Biochemist: The target is a YhcH/YjgK/YiaL family protein from Colibacter massiliensis.

Target sequence: MYIGDLKQWEREEDNLPDYIKPWLQKLASARLDALPPDRYDLGNGNYLNIDEAVTLPAIRRQTECHRLYADVQILLEGEEIIGWQPLCDLGEMTKDNGAKDAYFYNPPVEKDRKIVMRRKRTFVVFFPSDGHRCLCAPTGGSGAVRKAVLKVKLPAGE

Starting minibinder sequence: MSEEEEEEEKYRLAEALFRLIRRRFPHYEAGYYRDYDDYDDYYDYYPEPSDSTLRRAREILLSLVIGDDYDLEEARRMIRRLQ

Predicted structure:
Amino acid sequence: MYIGDLKQWEREEDNLPDYIKPWLQKLASARLDALPPDRYDLGNGNYLNIDEAVTLPAIRRQTECHRLYADVQILLEGEEIIGWQPLCDLGEMTKDNGAKDAYFYNPPVEKDRKIVMRRKRTFVVFFPSDGHRCLCAPTGGSGAVRKAVLKVKLPAGE
Amino acid sequence: MSEEEEEEEKYRLAEALFRLIRRRFPHYEAGYYRDYDDYDDYYDYYPEPSDSTLRRAREILLSLVIGDDYDLEEARRMIRRLQ
């Protein structure tokens, strides 16, 4: 897992794999709020989801991981907490949606490392070993969010 | 046109195109609010639009916002078509 700041993307890129680096400048300079909610094909297996969703209490959210993609997630509007746990701590898989490259788990919420997403500032990179419980509500309760989820295809032999 | 002027024009056209898409296709919705306990529906929320003009307009919009190969004249033509 990597947590960075889009306002410092030039500094952040040196800490990231080569297959992630090209995206930071684009994400930092892009006006992603001009894209309506959709899945956008970026070529070479990469795609961008612009999502509108509602947060829920963390106990009602599942943790997921991916095997073929890394996630780059950015909050555009609203408030979101993301819970993180390493894959080895997630326990038994509760749902296999491998056709969509999504594998779900229900680990104890109290073991989450909490990521407070700063609107248009925080970017988080989730690799295959990163279990992430997305769309968790902050203390103030559930609310609407708008977010970007960039799916970066992992290089062969990773 | 300077690089700064081109960048400003790019985003001006993207904003205009976004507004026109919403006006001309008001019943098209992708990426709904996710219900709790409904994570499988999240992966089904992005159906391919059947309207070819809408598909092309969204491709042009994507290129203006994050793409490497945008075409400002194509964007202007699409905006005129949707007005």
């Amino acid at each position: 897992m990597y947590i960075g700041d889009l306002k410092q993307w030039e500094r952040e890129e040196d800490n990231l794999p080569d297959y992630i680096k090209p995206w930071l400048q684009k994400l930092a300079s892009a006006r992603l709020d001009a894209l309506p909610p959709d899945r956008y094909d970026l070529g070479n297996g990469n795609y961008l989801n612009i999502d509108e969703a509602v947060t829920l209490p963390a106990i009602r959210r599942q943790t997921e991981c991916h095997r073929l993609y890394a996630d780059v997630q950015i909050l555009l509007e609203g408030e979101e907490i993301i819970g993180w746990q390493p894959l080895c701590d997630l326990g038994e898989m509760t749902k296999d949606n491998g056709a969509k490259d999504a594998y779900f788990y229900n680990p104890p919420v109290e073991k989450d490392r909490k990521i407070v997403m700063r609107r248009k500032r925080t970017f988080v990179v989730f690799f295959p070993s990163d279990g992430h419980r997305c769309l968790c509500a902050p203390t103030g309760g559930s609310g609407a969010v708008r977010k970007a989820v960039l799916k970066v295809k992992l290089p062969a032999g990773e | 046109m300077s690089e700064e002027e081109e960048e400003e024009e790019k985003y001006r056209l993207a904003e205009a195109l976004f507004r026109l898409i919403r006006r001309r296709f008001p019943h098209y919705e992708a990426g709904y609010y996710r219900d709790y306990d409904d994570y499988d529906d999240y992966y089904d929320y992005y159906p391919e639009p059947s309207d070819s003009t809408l598909r092309r307009a969204r491709e042009i919009l994507l290129s203006l916002v994050i793409g490497d190969d945008y075409d400002l004249e194509e964007a202007r033509r699409m905006i005129r078509r949707l007005q």

Structural biologist: All the structures and binding outcomes here come from computation, not measurement.

Biochemist: What do the binder replacements Y42Q and D44S do?

Structural biologist: Predicted affinity is essentially unchanged, so the starting design remains the reference. Position 42 gives up its hydrogen bond and packing with target D51, while position 44 trades a salt bridge to target K100 for a hydrogen bond to D51. The serine may partly make up for the tyrosine.

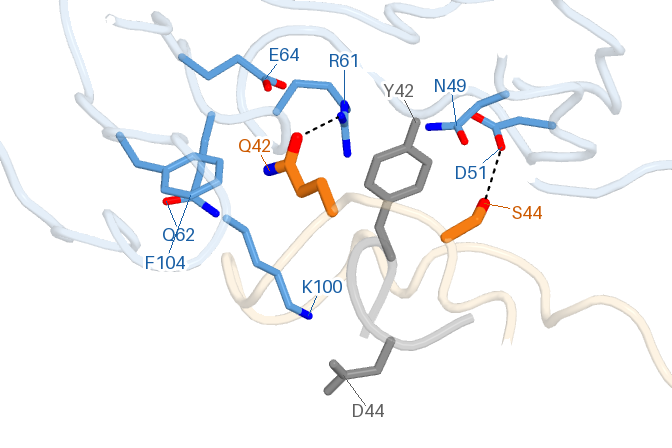
Y42Q and D44S near target D51 and K100, with old side chains gray, new ones orange and target residues blue. Only one of the repeated predictions is pictured each time, with dashes for its possible hydrogen bonds; the text goes by what most predictions agree on, which may be fewer bonds.

Biochemist: What about F18R with D41N?

Structural biologist: This mutant ranks better and becomes the reference. In the binder's first helix, phenylalanine lies against target A34 and P36, whereas arginine keeps only A34. Loop position 41 has no lasting contact before or after, so the contacts don't explain the gain.

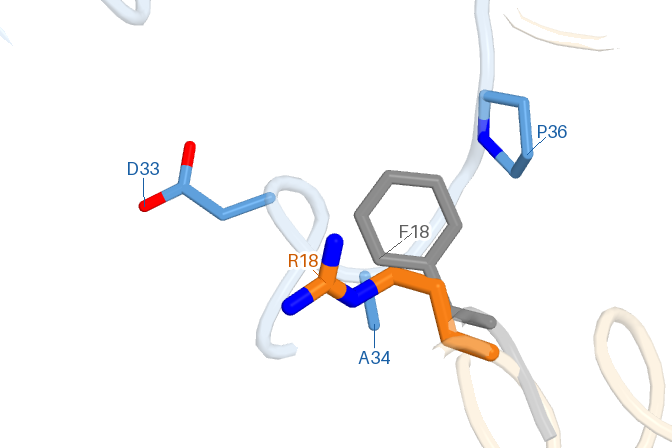
F18R beside target D33, A34 and P36.

Biochemist: And D35S, D40E, D44E and V65F together?

Structural biologist: Predicted affinity decreases sharply. The mutant cannot be placed reliably on the target, so its contacts are unknown. In the reference, binder D40 pairs with target K95, and V65 in the third helix rests on target L32 and L35. Phenylalanine might crowd that spot, but any of the four replacements could be responsible.

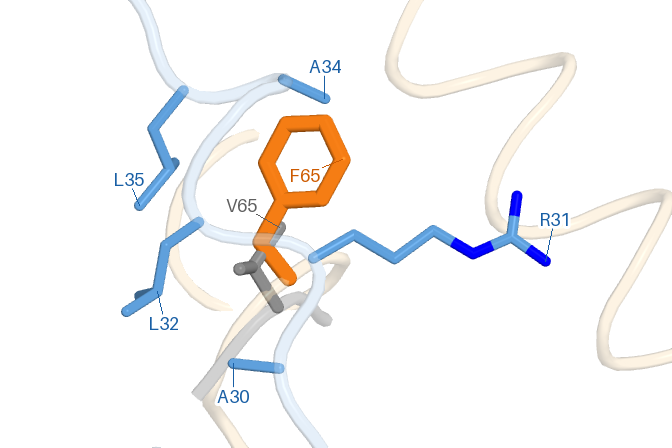
V65F with target R31, L32 and L35.

Biochemist: How does a mutant with R34Q, D40R, L62V and D68Y fare?

Structural biologist: It is computed to be unfavorable. Two salt bridges to target lysines disappear: binder R40 only grazes K95, and Y68 leans on W23 and K26 without the aspartate's charge. Binder V62 keeps the leucine's partners, and position 34 has little contact to lose. Poorer charge pairing is a plausible cause, despite a new bridge from binder D37 to target R60.

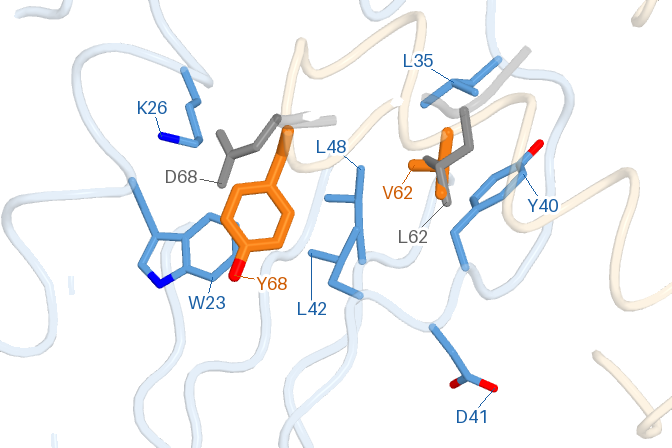
L62V and D68Y with target W23, K26, L35, Y40 and L42.

Biochemist: What happens with R58Y alone?

Structural biologist: It is predicted to diminish binding. Binder R58, in the third helix, forms a salt bridge with target D38, which tyrosine cannot do. The mutant's placement is too uncertain to read contacts from, but the result suggests that this charge pair matters.

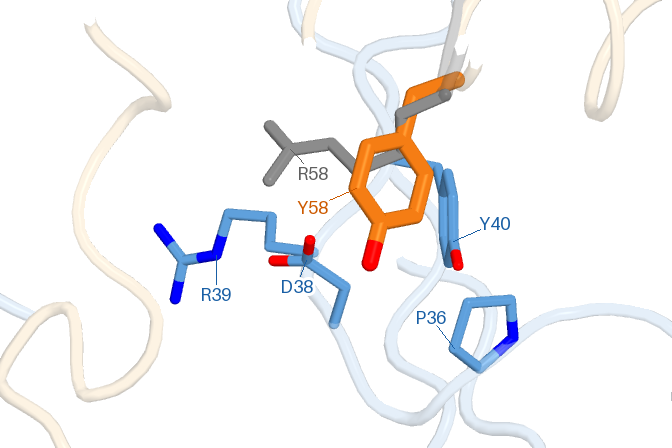
R58Y near target D38 and Y40.

Biochemist: And L62F?

Structural biologist: Predicted affinity increases, making this the reference. Leucine touches target L35, Y40 and L42; phenylalanine concentrates on Y40 and L42, and its broad ring may cover that hydrophobic surface better. Binder R18 also gains hydrogen bonds to the backbone of target D33 and L35, while binder Y11 loses one to target S29, so part of the benefit may be indirect.

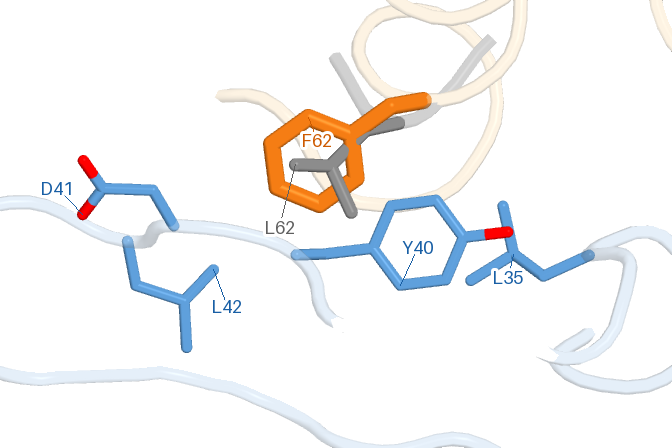
L62F beside target L35, Y40 and L42.

Biochemist: What comes of Y33V with R34D?

Structural biologist: The pair ranks worse. Binder Y33 lies along the target strand at E52, A53 and V54, while binder R34 makes a salt bridge to D51 and a backbone hydrogen bond to E52. Neither new residue holds a contact. Valine probably lacks the reach, and aspartate may be repelled by those acidic target residues.

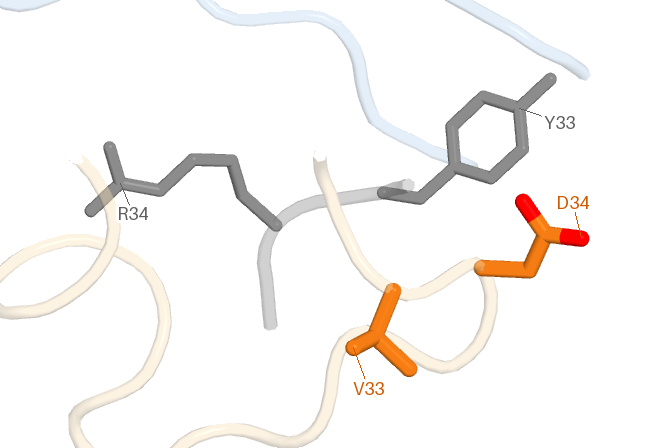
Y33V and R34D, with the old binder laid onto the new pose and no target residue near enough to draw.

Biochemist: How about Y39W and D40E?

Structural biologist: They are computed to be strongly unfavorable. Binder position 39 has no persistent partner with either ring. D40 only brushes target N97 in this reference, whereas E40 gains a salt bridge to target K95. Binder R18 loses its hydrogen bond to target L35, but the contacts hardly explain so large a drop.

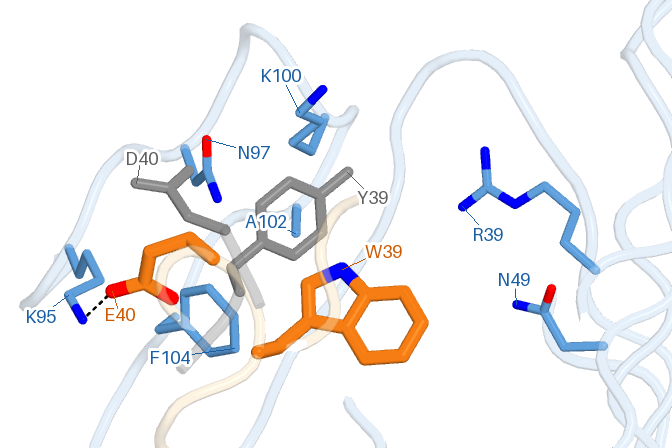
Y39W and D40E near target K95, N97 and F104.

Biochemist: What do L61P and I66L give?

Structural biologist: A large decrease in predicted affinity, with no trustworthy model of the complex. In the reference, binder L61 touches target P36, and I66 touches target A30 while its backbone hydrogen-bonds to K26. Both sit in the third helix, which proline could well disrupt, although its effect isn't separated from the leucine's.

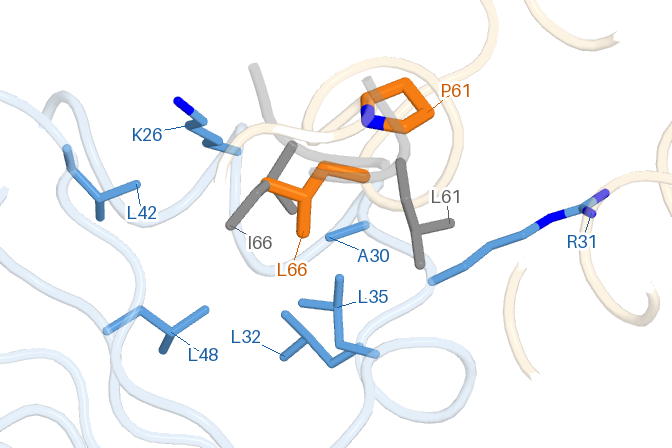
I66L and L61P with target K26, A30 and L35.

Biochemist: And I66M with G67R?

Structural biologist: This combination is predicted to boost binding and is carried forward as the reference. Methionine exchanges the isoleucine's contacts for packing against target K26 and L48, perhaps because a longer, flexible chain reaches farther. Binder G67 only skims K26, and R67 finds no regular partner. That points toward methionine, without isolating it.

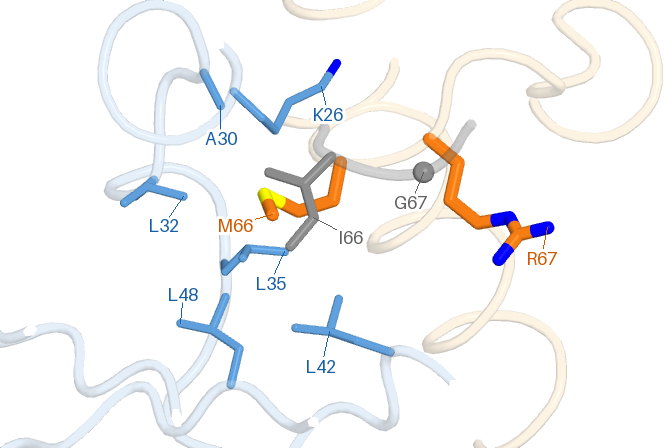
I66M and G67R near target K26, A30 and L48.

Biochemist: What is the effect of Y11E and D44G?

Structural biologist: The mutant ranks far worse. Binder Y11 rests against target R31 and hydrogen-bonds to its backbone. Glutamate loses that hydrogen bond and forms a salt bridge with R31, but binder E8 loses its own, so no charge pair is gained there overall. Position 44 has no stable contact either way, though glycine could loosen the loop.

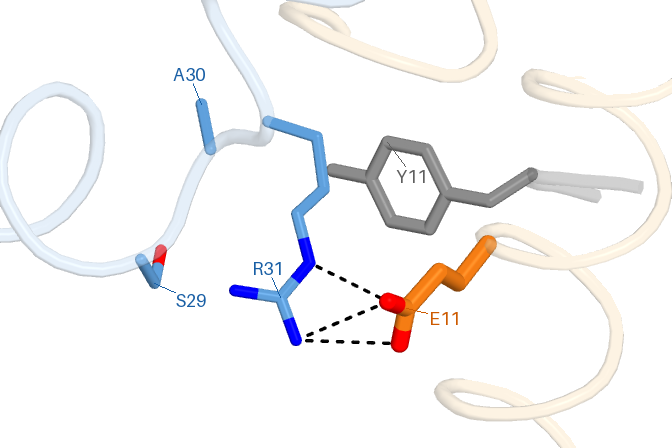
Y11E beside target S29, A30 and R31.

Biochemist: And Y11F with R34V?

Structural biologist: The computed effect is about neutral, and the reference stays. Binder F11 lacks the hydrogen bond but covers target R31 and A34, hinting that the ring matters more than the hydroxyl. Binder V34 loses the salt bridge to target D51, yet still touches it and makes a backbone hydrogen bond to E52. A positive charge there seems dispensable.

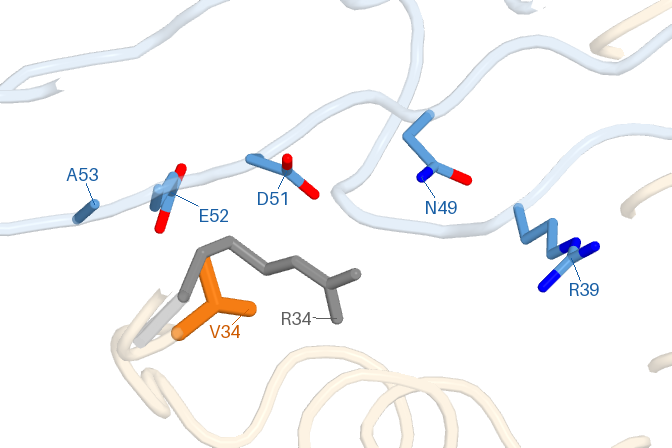
R34V by target D51, E52 and A53.

Biochemist: What about Y32R, R34K, Y36P and Y43K?

Structural biologist: Together they are computed to be favorable, and the mutant becomes the reference. Binder position 32 goes from a glancing touch on target E52 to a salt bridge with D38, and position 43 from lying against target K100 to a salt bridge with E64. Binder K34 drops the D51 bridge and bonds backbone to backbone with target E52, while the proline leaves target D51 and L135 for V54 and L56. Matching two target acids with positive side chains may help, but the credit belongs to the set.

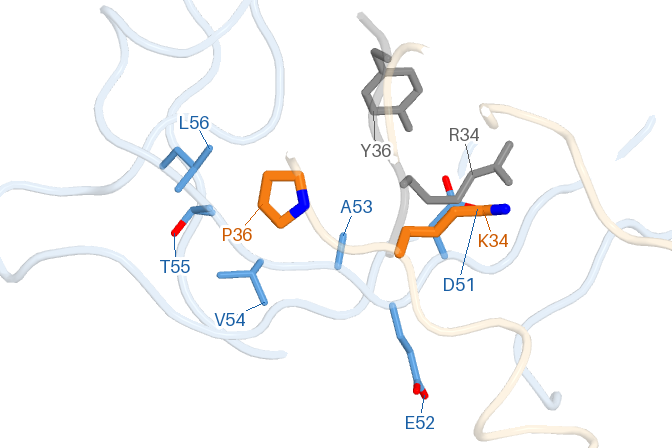
Y36P and R34K along target D51, E52, V54 and L56, with the old binder laid onto the new pose.

Biochemist: How do D40E and R58H turn out?

Structural biologist: They are predicted to diminish binding greatly. Binder E40 keeps the aspartate's contacts with target Q62 and F104 but loses its salt bridge to R61. Binder H58 makes a hydrogen bond to target D38 in place of a salt bridge, and no longer touches target Y40. Losing both charge pairs is a likely cause, consistent with the R58Y result.

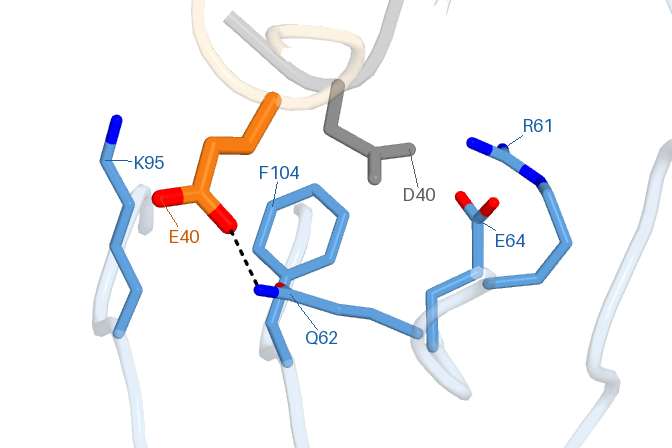
D40E among target R61, Q62, K95 and F104.

Biochemist: And E29G with D44G?

Structural biologist: Predicted affinity decreases. Binder E29, in the second helix, sits against target P36 and P37, and binder D44 now hydrogen-bonds to target Y47 and N49. The glycines keep only faint contacts and may add flexibility, which apparently outweighs relieving any repulsion between E29 and target E52.

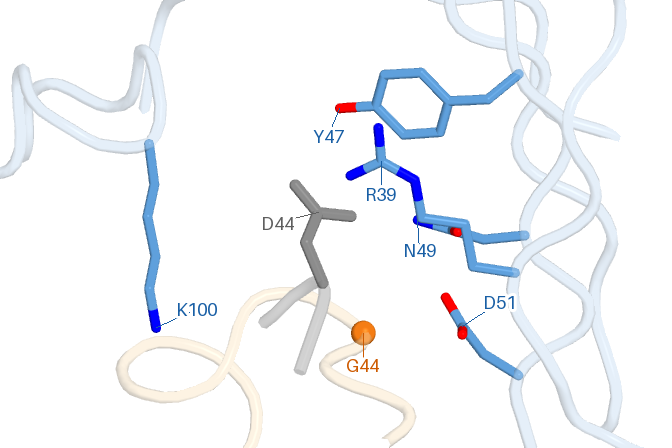
D44G near target Y47 and N49.

Biochemist: Which design comes out best overall?

Structural biologist: The one carrying F18R, Y32R, R34K, Y36P, D41N, Y43K, L62F, I66M and G67R. It ranks far better than the start, and its interface is predicted with confidence.

Its sequence is: MSEEEEEEEKYRLAEALRRLIRRRFPHYEAGRYKDPDDYDNYKDYYPEPSDSTLRRAREILFSLVMRDDYDLEEARRMIRRLQ

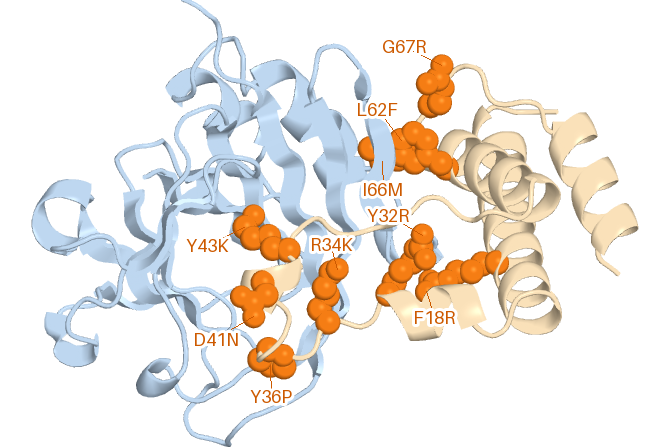
The whole final complex, target pale blue and binder pale orange, with side chains that differ from the start as orange spheres.

Biochemist: So what does this target want from a binder?

Structural biologist: The predictions favor a hydrophobic face on the binder's third helix, with L61, F62, V65 and M66 covering target L35, P36, Y40, L42 and L48. The clearest single-replacement evidence supports phenylalanine at 62 and arginine at 58, opposite target D38.

Around that patch they favor complementary charges, on evidence from combined replacements: binder R32 to target D38, K43 to E64, D40 to R61 and D68 to K26. They also favor aromatic rings at binder 11, against target R31, and at 33, against target E52 and V54. Binder R18 hydrogen-bonds to the target backbone, and position 34 tolerates lysine or valine, both modelled with a backbone bond to target E52.

Avoid giving up arginine at 58. Be wary, too, of proline within the third helix, a large ring at 65, acids at 11 or 34, glycine at 29 or 44, and glutamate or arginine at 40. Each of these appears only in mutants that rank worse, though always alongside other replacements.